The target is the restriction system protein Mrr-like N-terminal domain-containing protein from Chloroflexota.

Target sequence: MVSSDFNREDIEIAVLRAVIELGEKADIKEIYQRISSHLPKLSQQEVDKVVRWGKESLVQKDELRFNPLGSYDITDSGKLRVKQSSQT

Starting nanobody binder, numbered sequentially along the chain: QVQLQESGGGLVQAGDSLRLSCTTSGSTSGILSVGWFRQAPGEEREFGASIVRNGRIEYADSVKGRFTISRDNAKNTVYLQMNSLKAEDTAVYYCAAHVEDYSGYPYVKRYWGQGTQVTVSS

This is the structural model for those sequences.
């Protein structure tokens, strides 16, 4: 099962990278489509869980914010986390 | 489904204040934000102010310092206090709510109220 093979940090980083690739601002559908393209073996249900859980976890950590115009913005702390994850 | 009901519009003089209310009902637990957009005659609908579920507030530059958004969760109501009104604030003011929908591909659905007219005469 793909969800049992993914740890929480990998899920969060995947979502943050997707938002960065989309221009640091993305609606939930764009994030879903980008995650789906990066993880093509996941079912629609599995991608949905990754996106929902990851996005909610990142909002709680203030690494993403919901923009009142309908999108998610990556924060400076979210960008820093992605930068740090690629340096080791 | 989310339903939105605006109230508080009217005709006022420049410099006056008005308070708009937006009451939400229906399936409100999924609401990510409630806010106000406005549409002047012949113009596109533009963002005014919004409050996100976690309490974060955003204002358009054109209304900063004059408008204040607030929320009473017990009443499912969001308020827009509009002070120092100008003729250019004349518009239909629409309440909007954003809700994530997970019934298929995830997307953000925006619900609109029917609008309330604000007219500011000079």
């Amino acid at each position: 099962m793909v969800s049992s093979d993914f740890n929480r940090e990998d899920i969060e980083i995947a979502v943050l990278r997707a938002v960065i690739e989309l221009g640091e601002k993305a609606d939930i559908k764009e994030i879903y489509q980008r995650i789906s393209s990066h993880l093509p073996k996941l079912s629609q249900q599995e991608v949905d869980k990754v996106v929902r859980w990851g996005k909610e976890s990142l909002v709680q950590k203030d690494e993403l914010r919901f923009n009142p115009l309908g999108s998610y913005d990556i924060t400076d702390s979210g960008k820093l986390r992605v930068k740090q994850s690629s340096q080791t | 489904q989310v339903q939105l009901q605006e109230s508080g519009g009217g005709l006022v003089q420049a410099g006056d204040s008005l308070r708009l209310s937006c009451t939400t009902s229906g399936s409100t637990s999924g609401i990510l934000s409630v806010g106000w957009f406005r549409q002047a005659p012949g113009e596109e609908r533009e963002f005014g102010a919004s409050i996100v579920r976690n309490g974060r507030i955003e204002y358009a530059d054109s209304v900063k310092g004059r408008f204040t958004i607030s929320r009473d969760n017990a009443k499912n109501t969001v308020y827009l206090q509009m002070n120092s009104l100008k003729a250019e604030d004349t518009a239909v003011y629409y309440c909007a709510a954003h809700v994530e929908d997970y019934s298929g591909y995830p997307y953000v659905k925006r619900y609109w109220g029917q609008g309330t007219q604000v007219t500011v005469s000079s």

All structures and binding effects here are computed predictions, not measurements.

## Candidate 1

Q: The binder changes R to K at position 56, P to F at position 106 and R to Y at position 110. R56 lies against target R65 and hydrogen-bonds to target F66's backbone, P106 touches target I28 and Y32, and R110 hydrogen-bonds to target L69's backbone. What happens?

A: Predicted affinity decreases sharply, and the starting sequence remains the working design. No reliable binding pose emerges, so the loss cannot be traced to any one substitution.

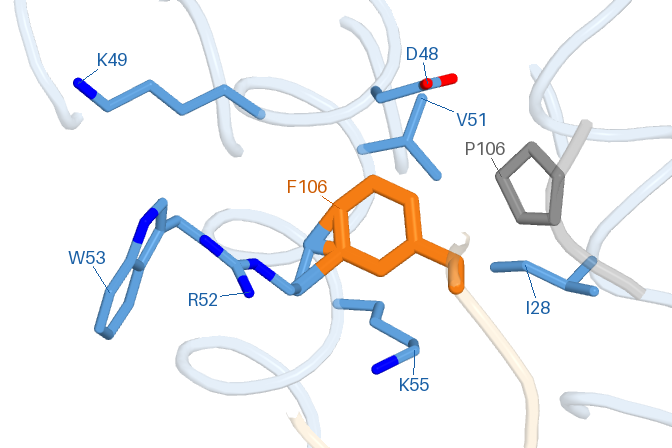
P to F at binder position 106 near target I28, D48 and R52, with the old side chain gray, the new one orange and target residues blue. Only one of the repeated predictions is pictured each time, with dashes for its possible hydrogen bonds; the description keeps to bonds found in a majority of the models.

## Candidate 2

Q: Binder E100, in CDR3, forms a salt bridge with target K55 and both touches and hydrogen-bonds to target Y72. What does E to N at position 100 do?

A: It is predicted to destabilize the complex and is dropped. The binder's placement becomes uncertain. Asparagine is shorter and neutral, so it probably cannot replace the attraction between carboxylate and lysine.

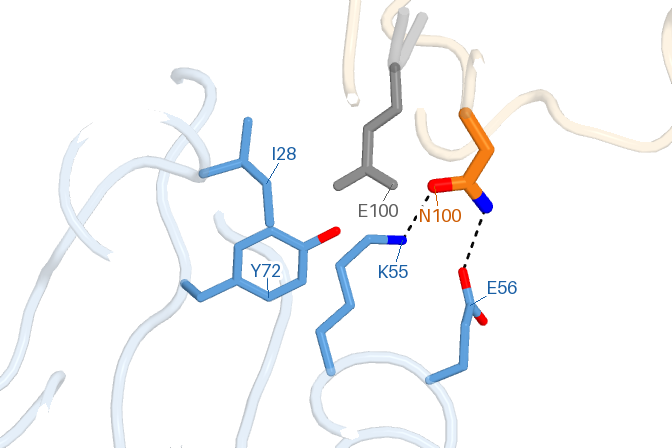
E to N at binder position 100, with target K55, E56 and Y72.

## Candidate 3

Q: In CDR3, binder Y105 rests against target Y32. How does Y to R at position 105 fare?

A: Predicted affinity increases, and R105 enters the working design. The arginine contacts target Q44 instead. Its flexible chain and polar tip may suit that glutamine, though this contact alone does not establish why it helps.

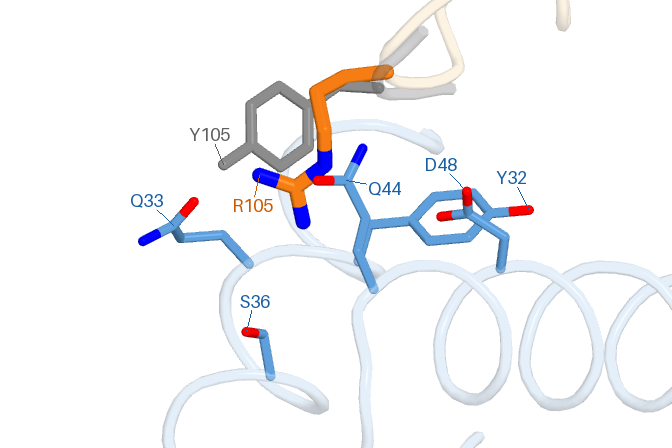
Y to R at binder position 105, with target Y32, Q44 and D48.

## Candidate 4

Q: Binder S33, in CDR1, touches target F66, and binder R105 touches target Q44. What follows from S to I at position 33 with R to L at position 105?

A: This is a poorer predicted binder, so neither substitution stays. I33 still meets target F66, while L105 trades target Q44 for Y32. Binder P106 gains a backbone hydrogen bond with target K29, and binder F37 replaces E58 against target P68. Giving up the arginine may explain the decline, but I33 could contribute.

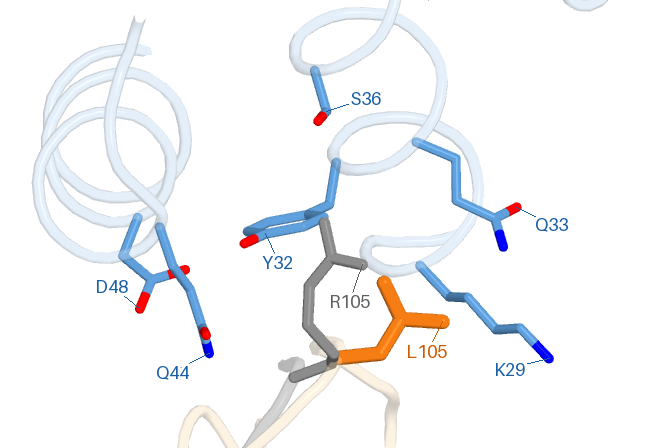
R to L at binder position 105, with target K29, Y32 and Q44.

## Candidate 5

Q: Binder V52, in CDR2, only grazes target F66. What is the effect of V to R at position 52?

A: The calculation strongly disfavors it, and valine stays. No dependable pose is found. A long, charged side chain may be hard to accommodate beside the target's phenyl ring, even where the original residue makes little contact.

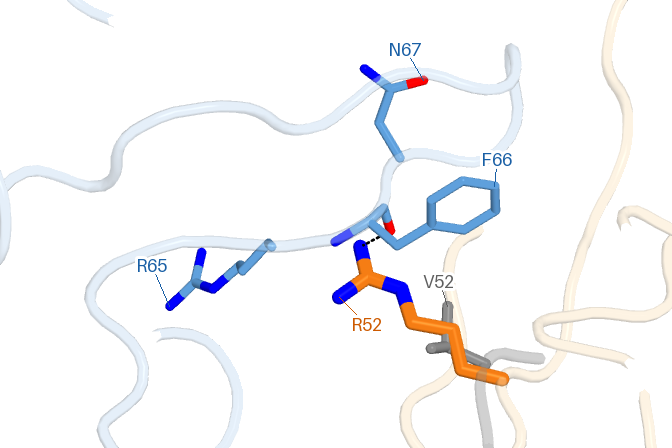
V to R at binder position 52, with target R65, F66 and N67.

## Candidate 6

Q: Binder E58, in CDR2, sits against target P68. What comes of E to D at position 58?

A: Predicted affinity is essentially unchanged, and the working design keeps E58. The shorter aspartate still reaches target P68, which suggests that this contact does not need glutamate's extra methylene.

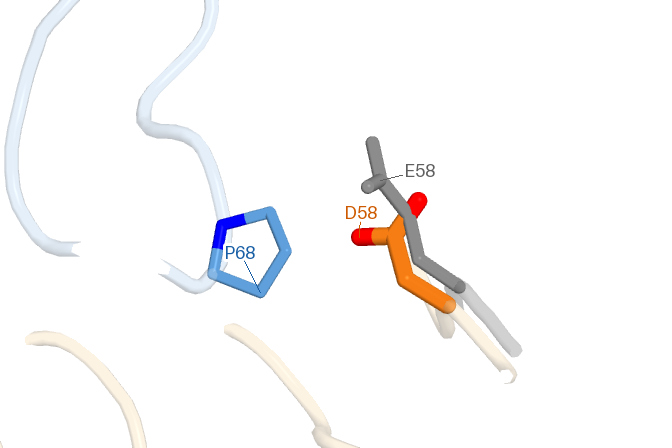
E to D at binder position 58, beside target P68.

## Candidate 7

Q: Binder S50, in CDR2, makes glancing contact with target P68. How does S to V at position 50 compare?

A: It is predicted to diminish binding, so serine stays. Valine makes fuller contact with target P68, so the contacts do not explain the loss. The site may prefer a small or polar side chain.

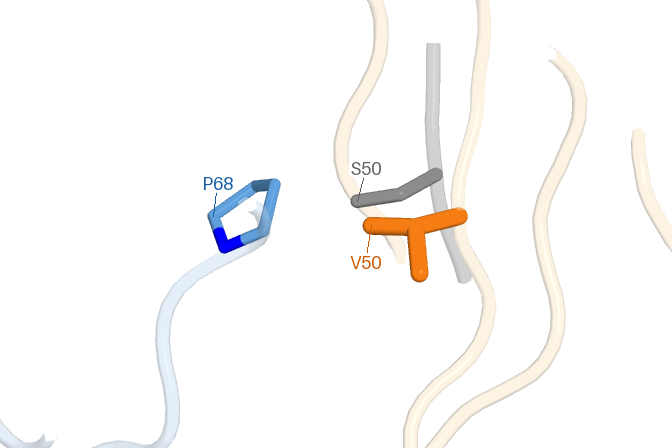
S to V at binder position 50, beside target P68.

## Candidate 8

Q: The binder changes L to E at position 32, S to R at position 50 and R to E at position 56. L32, in CDR1, touches target F66, S50 brushes target P68, and R56 meets target R65 and the F66 backbone. What is the result?

A: The set is predicted to destabilize the complex severely and is discarded. The model cannot place the binder with confidence. Although E56 on the binder could in principle attract target R65, new charges beside the target's nonpolar F66 and P68 may cost more than that pairing offers.

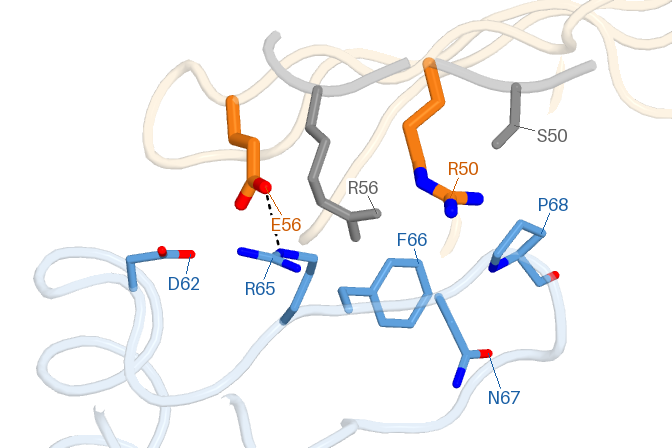
R to E at binder position 56 and S to R at position 50, with target R65, F66 and P68.

## Candidate 9

Q: Binder S50 and Y107 lightly touch target P68 and I28, respectively, while binder P106 rests on target I28 and Y32. What happens with S to W at position 50, P to I at position 106 and Y to I at position 107?

A: Predicted affinity decreases, leaving the working design as it is. W50 lies against target P68, and I107 still only skims target I28. I106 leaves target Y32, touches target I28 and R52, and hydrogen-bonds through its backbone to target D48. Binder R53 gains a salt bridge with target E56, but binder E100 loses its hydrogen bond to target Y72, and binder Y102 leaves target R52. Removing proline may rearrange CDR3, though its effect is not isolated here.

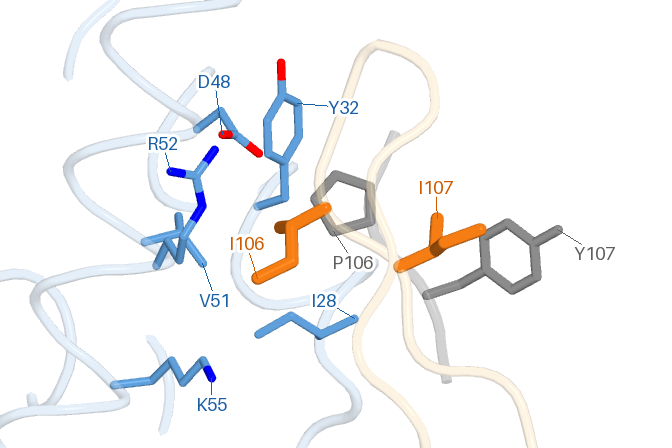
P to I at binder position 106 and Y to I at position 107, with target I28, Y32, D48 and R52.

## Candidate 10

Q: Binder E100 engages target K55 and Y72, and binder R105 contacts target Q44. How does E to F at position 100 with R to M at position 105 fare?

A: It is a far poorer predicted binder and is set aside. There is no trustworthy pose to inspect. Phenylalanine cannot form the salt bridge, a plausible cause given candidate 2, and methionine may add to the cost.

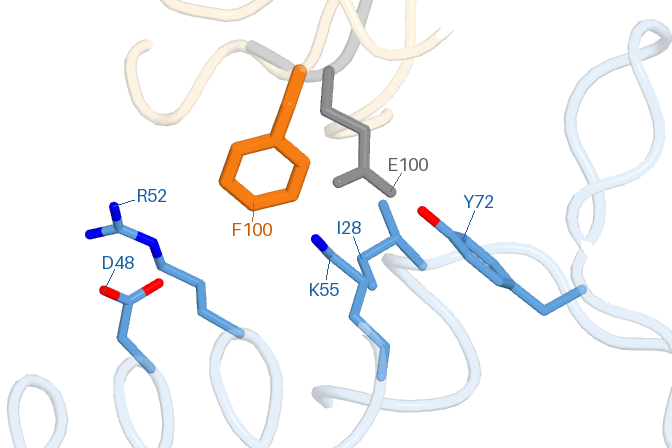
E to F at binder position 100, with target R52, K55 and Y72.

## Candidate 11

Q: Binder E58 touches target P68, binder Y102 lies against target R52, and binder Y107 grazes target I28. What follows from E to D at position 58, Y to D at position 102 and Y to N at position 107?

A: The combination is predicted to boost binding, and all three join the working design. D58 keeps target P68, D102 only brushes target R52, and N107 meets target K29. Binder R53 gains a salt bridge with target E56, and binder D101 a backbone hydrogen bond to target R52. Binder E100 loses its hydrogen bond to target Y72 and nears the like-charged target E56.

A more polar, acidic CDR3 plausibly suits the target's basic K29, R52 and K55. D58 alone makes little difference in candidate 6, which points toward the tyrosine replacements without separating them.

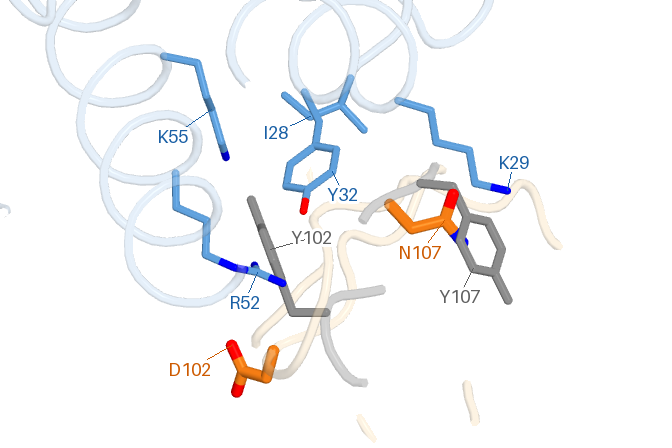
Y to D at binder position 102 and Y to N at position 107, with target I28, K29 and R52.

## Candidate 12

Q: Binder E100 now forms salt bridges with target R52 and K55, close to the acidic target E56. What does E to G at position 100 do?

A: Predicted affinity decreases steeply, so E100 stays. Glycine makes no lasting contact with the target. The salt bridges appear to outweigh any repulsion from target E56, and glycine may also loosen the loop.

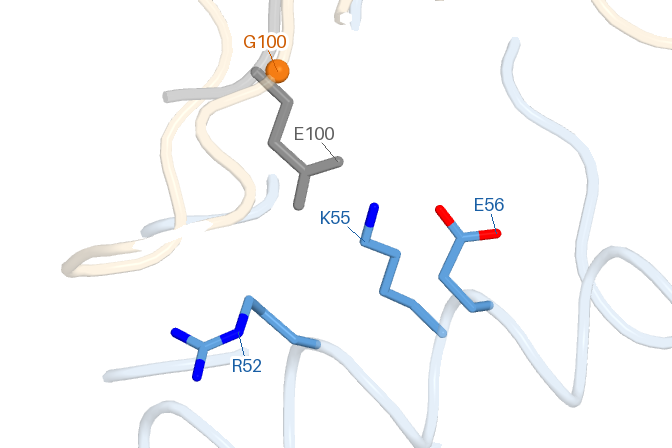
E to G at binder position 100, with target R52, K55 and E56.

## Candidate 13

Q: Binder H98, in CDR3, nestles against target F66, L69 and G70. What comes of H to V at position 98?

A: It is disfavored by the calculation, and histidine is retained. Valine keeps target F66 and G70 but loses L69. Binder V52 and E100 gain contacts, while binder R53 loses its salt bridge and binder D58 leaves target P68. The smaller side chain probably fills this site less well than the ring.

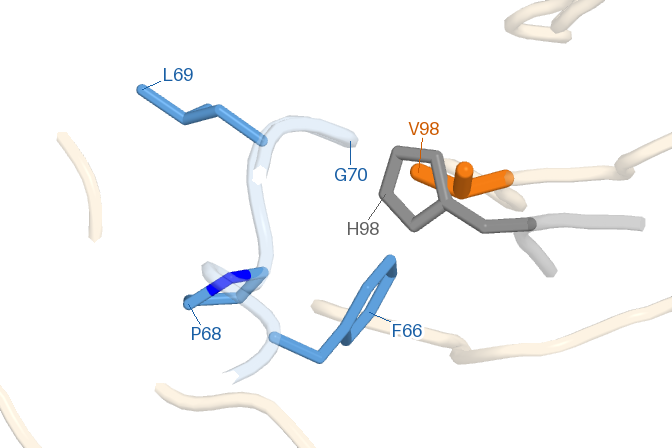
H to V at binder position 98, with target F66, L69 and G70.

## Candidate 14

Q: The backbone of binder G104 hydrogen-bonds to target R52, while binder R105 now touches target Y32 and hydrogen-bonds to target Q44. What is the effect of G to T at position 104 with R to P at position 105?

A: The pair is predicted to stabilize the complex and is carried into the working design. T104 lies against target Y32 and Q44, and P105 against target K29 and Y32, although binder P106 loses contact with target D48 and V51. Consecutive prolines may stiffen the loop while threonine takes over arginine's partners, but neither substitution is tested alone.

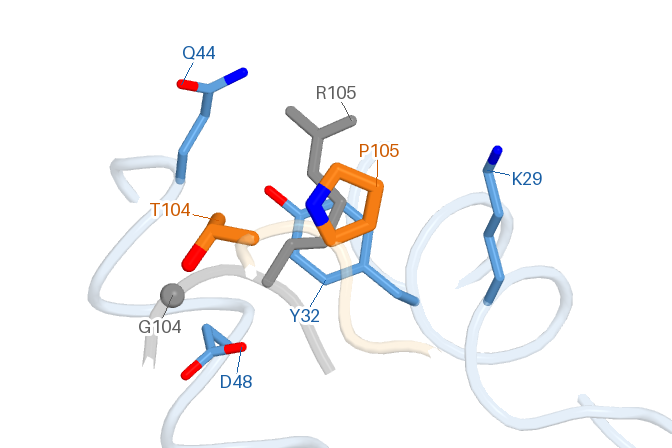
G to T at binder position 104 and R to P at position 105, with target K29, Y32 and Q44.

## Candidate 15

Q: The binder changes D to L at position 101, P to V at position 105 and V to T at position 108. D101's backbone hydrogen-bonds to target R52, P105 touches target K29 and Y32, and V108 touches target F66. How does this compare?

A: It is predicted to diminish binding greatly and is not kept. L101 preserves the backbone bond, but V105 loses target K29, and T108 only skims target I28, F66 and G70. Binder T104 leaves target Y32, while binder P106 regains target D48. Looser nonpolar packing and one fewer negative charge near target R52 could both contribute.

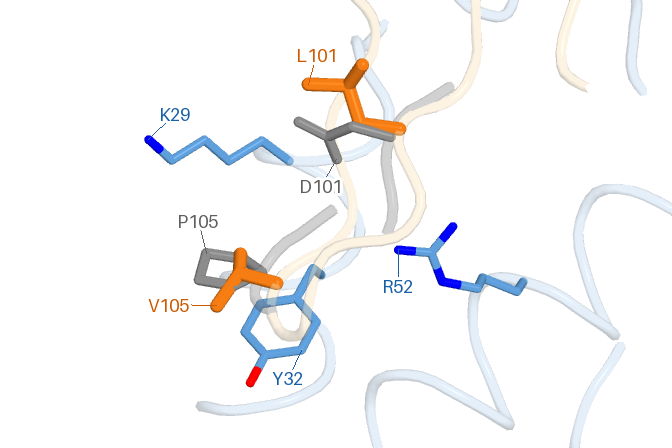
D to L at binder position 101 and P to V at position 105, with target K29, Y32 and R52.

## Candidate 16

Q: Binder R53, in CDR2, pairs with target E56 near the like-charged target K55. Binder E100 touches target I28 and pairs with target R52 and K55. What happens with R to N at position 53 and E to Y at position 100?

A: The result is a much poorer predicted binder, and the working design stands. N53 has no persistent target contact, and Y100 merely rests against target K55. Binder D101 and S103 also lose their backbone hydrogen bonds to target R52. Dismantling this charged network is the likely cause.

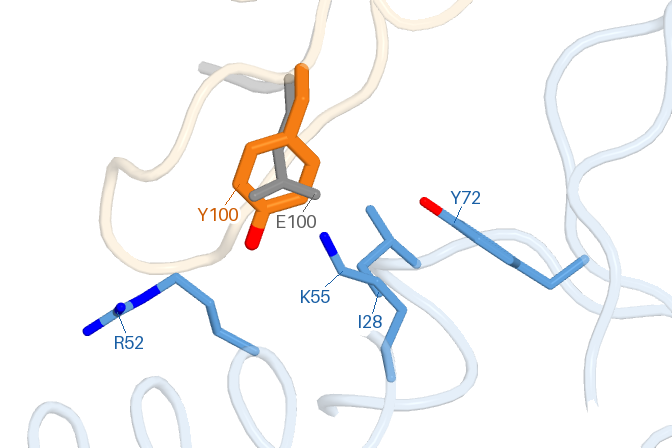
E to Y at binder position 100, with target I28, R52 and K55.

## Candidate 17

Q: Binder P106 sits against target I28 and Y32. What does P to R at position 106 do?

A: The calculation heavily disfavors it, and proline stays. R106 gains a backbone hydrogen bond to target D48 but presses against the positively charged target R52. That residue loses its salt bridge with binder E100 and its hydrogen bonds to the backbones of binder D101 and S103. Charge repulsion and the loss of proline's rigidity probably disturb the surrounding loop.

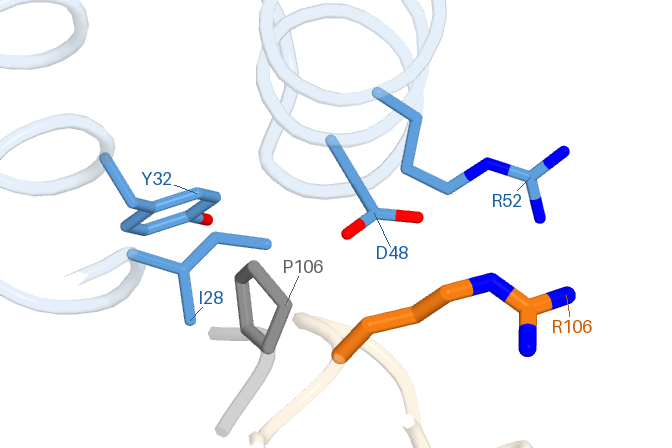
P to R at binder position 106, with target I28, Y32, D48 and R52.

## What the predictions favor

Candidate 14 is the best design overall and a far better predicted binder than the start. It carries E to D at position 58, Y to D at position 102, G to T at position 104, Y to P at position 105 and Y to N at position 107, and its interface is modelled with confidence.

Final sequence: QVQLQESGGGLVQAGDSLRLSCTTSGSTSGILSVGWFRQAPGEEREFGASIVRNGRIDYADSVKGRFTISRDNAKNTVYLQMNSLKAEDTAVYYCAAHVEDDSTPPNVKRYWGQGTQVTVSS

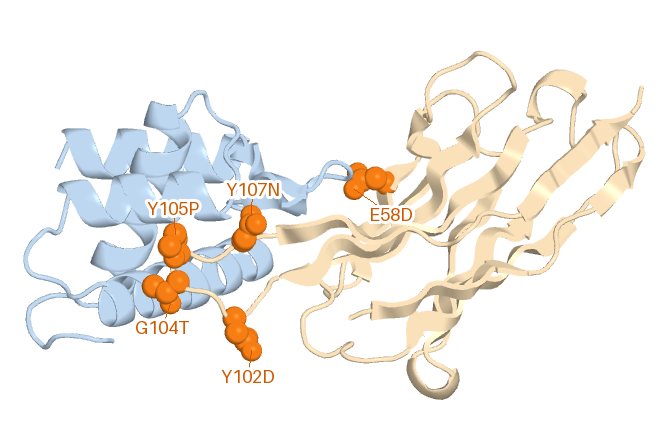
The final complex, with the target pale blue, the binder pale orange and side chains that differ from the start as orange spheres.

Along the target's helices, the predictions favor complementary charges. Binder E100 pairs with target R52 and K55, and every candidate that replaces it is disfavored. Binder R53 pairs with target E56, while the backbones of binder D101 and S103 hold target R52. Nearby, the compact binder residues T104, P105 and P106 cover target I28, K29, Y32 and Q44. Small polar residues at binder positions 102 and 107 are favored as part of a combination.

Around target F66, P68 and L69, the predictions favor keeping the existing fit. Binder L32, S33, H98 and V108 surround target F66, binder F47 and either acidic residue at position 58 meet target P68, and binder F37 and R110 engage target L69.

The calculations argue against removing the acid at binder position 100, placing arginine at 52 or 106, enlarging S50 or trading the H98 ring for valine. They favor a binder that offers an acidic CDR3 to target R52 and K55, compact side chains to target Y32, and a snug, largely uncharged surface to target F66.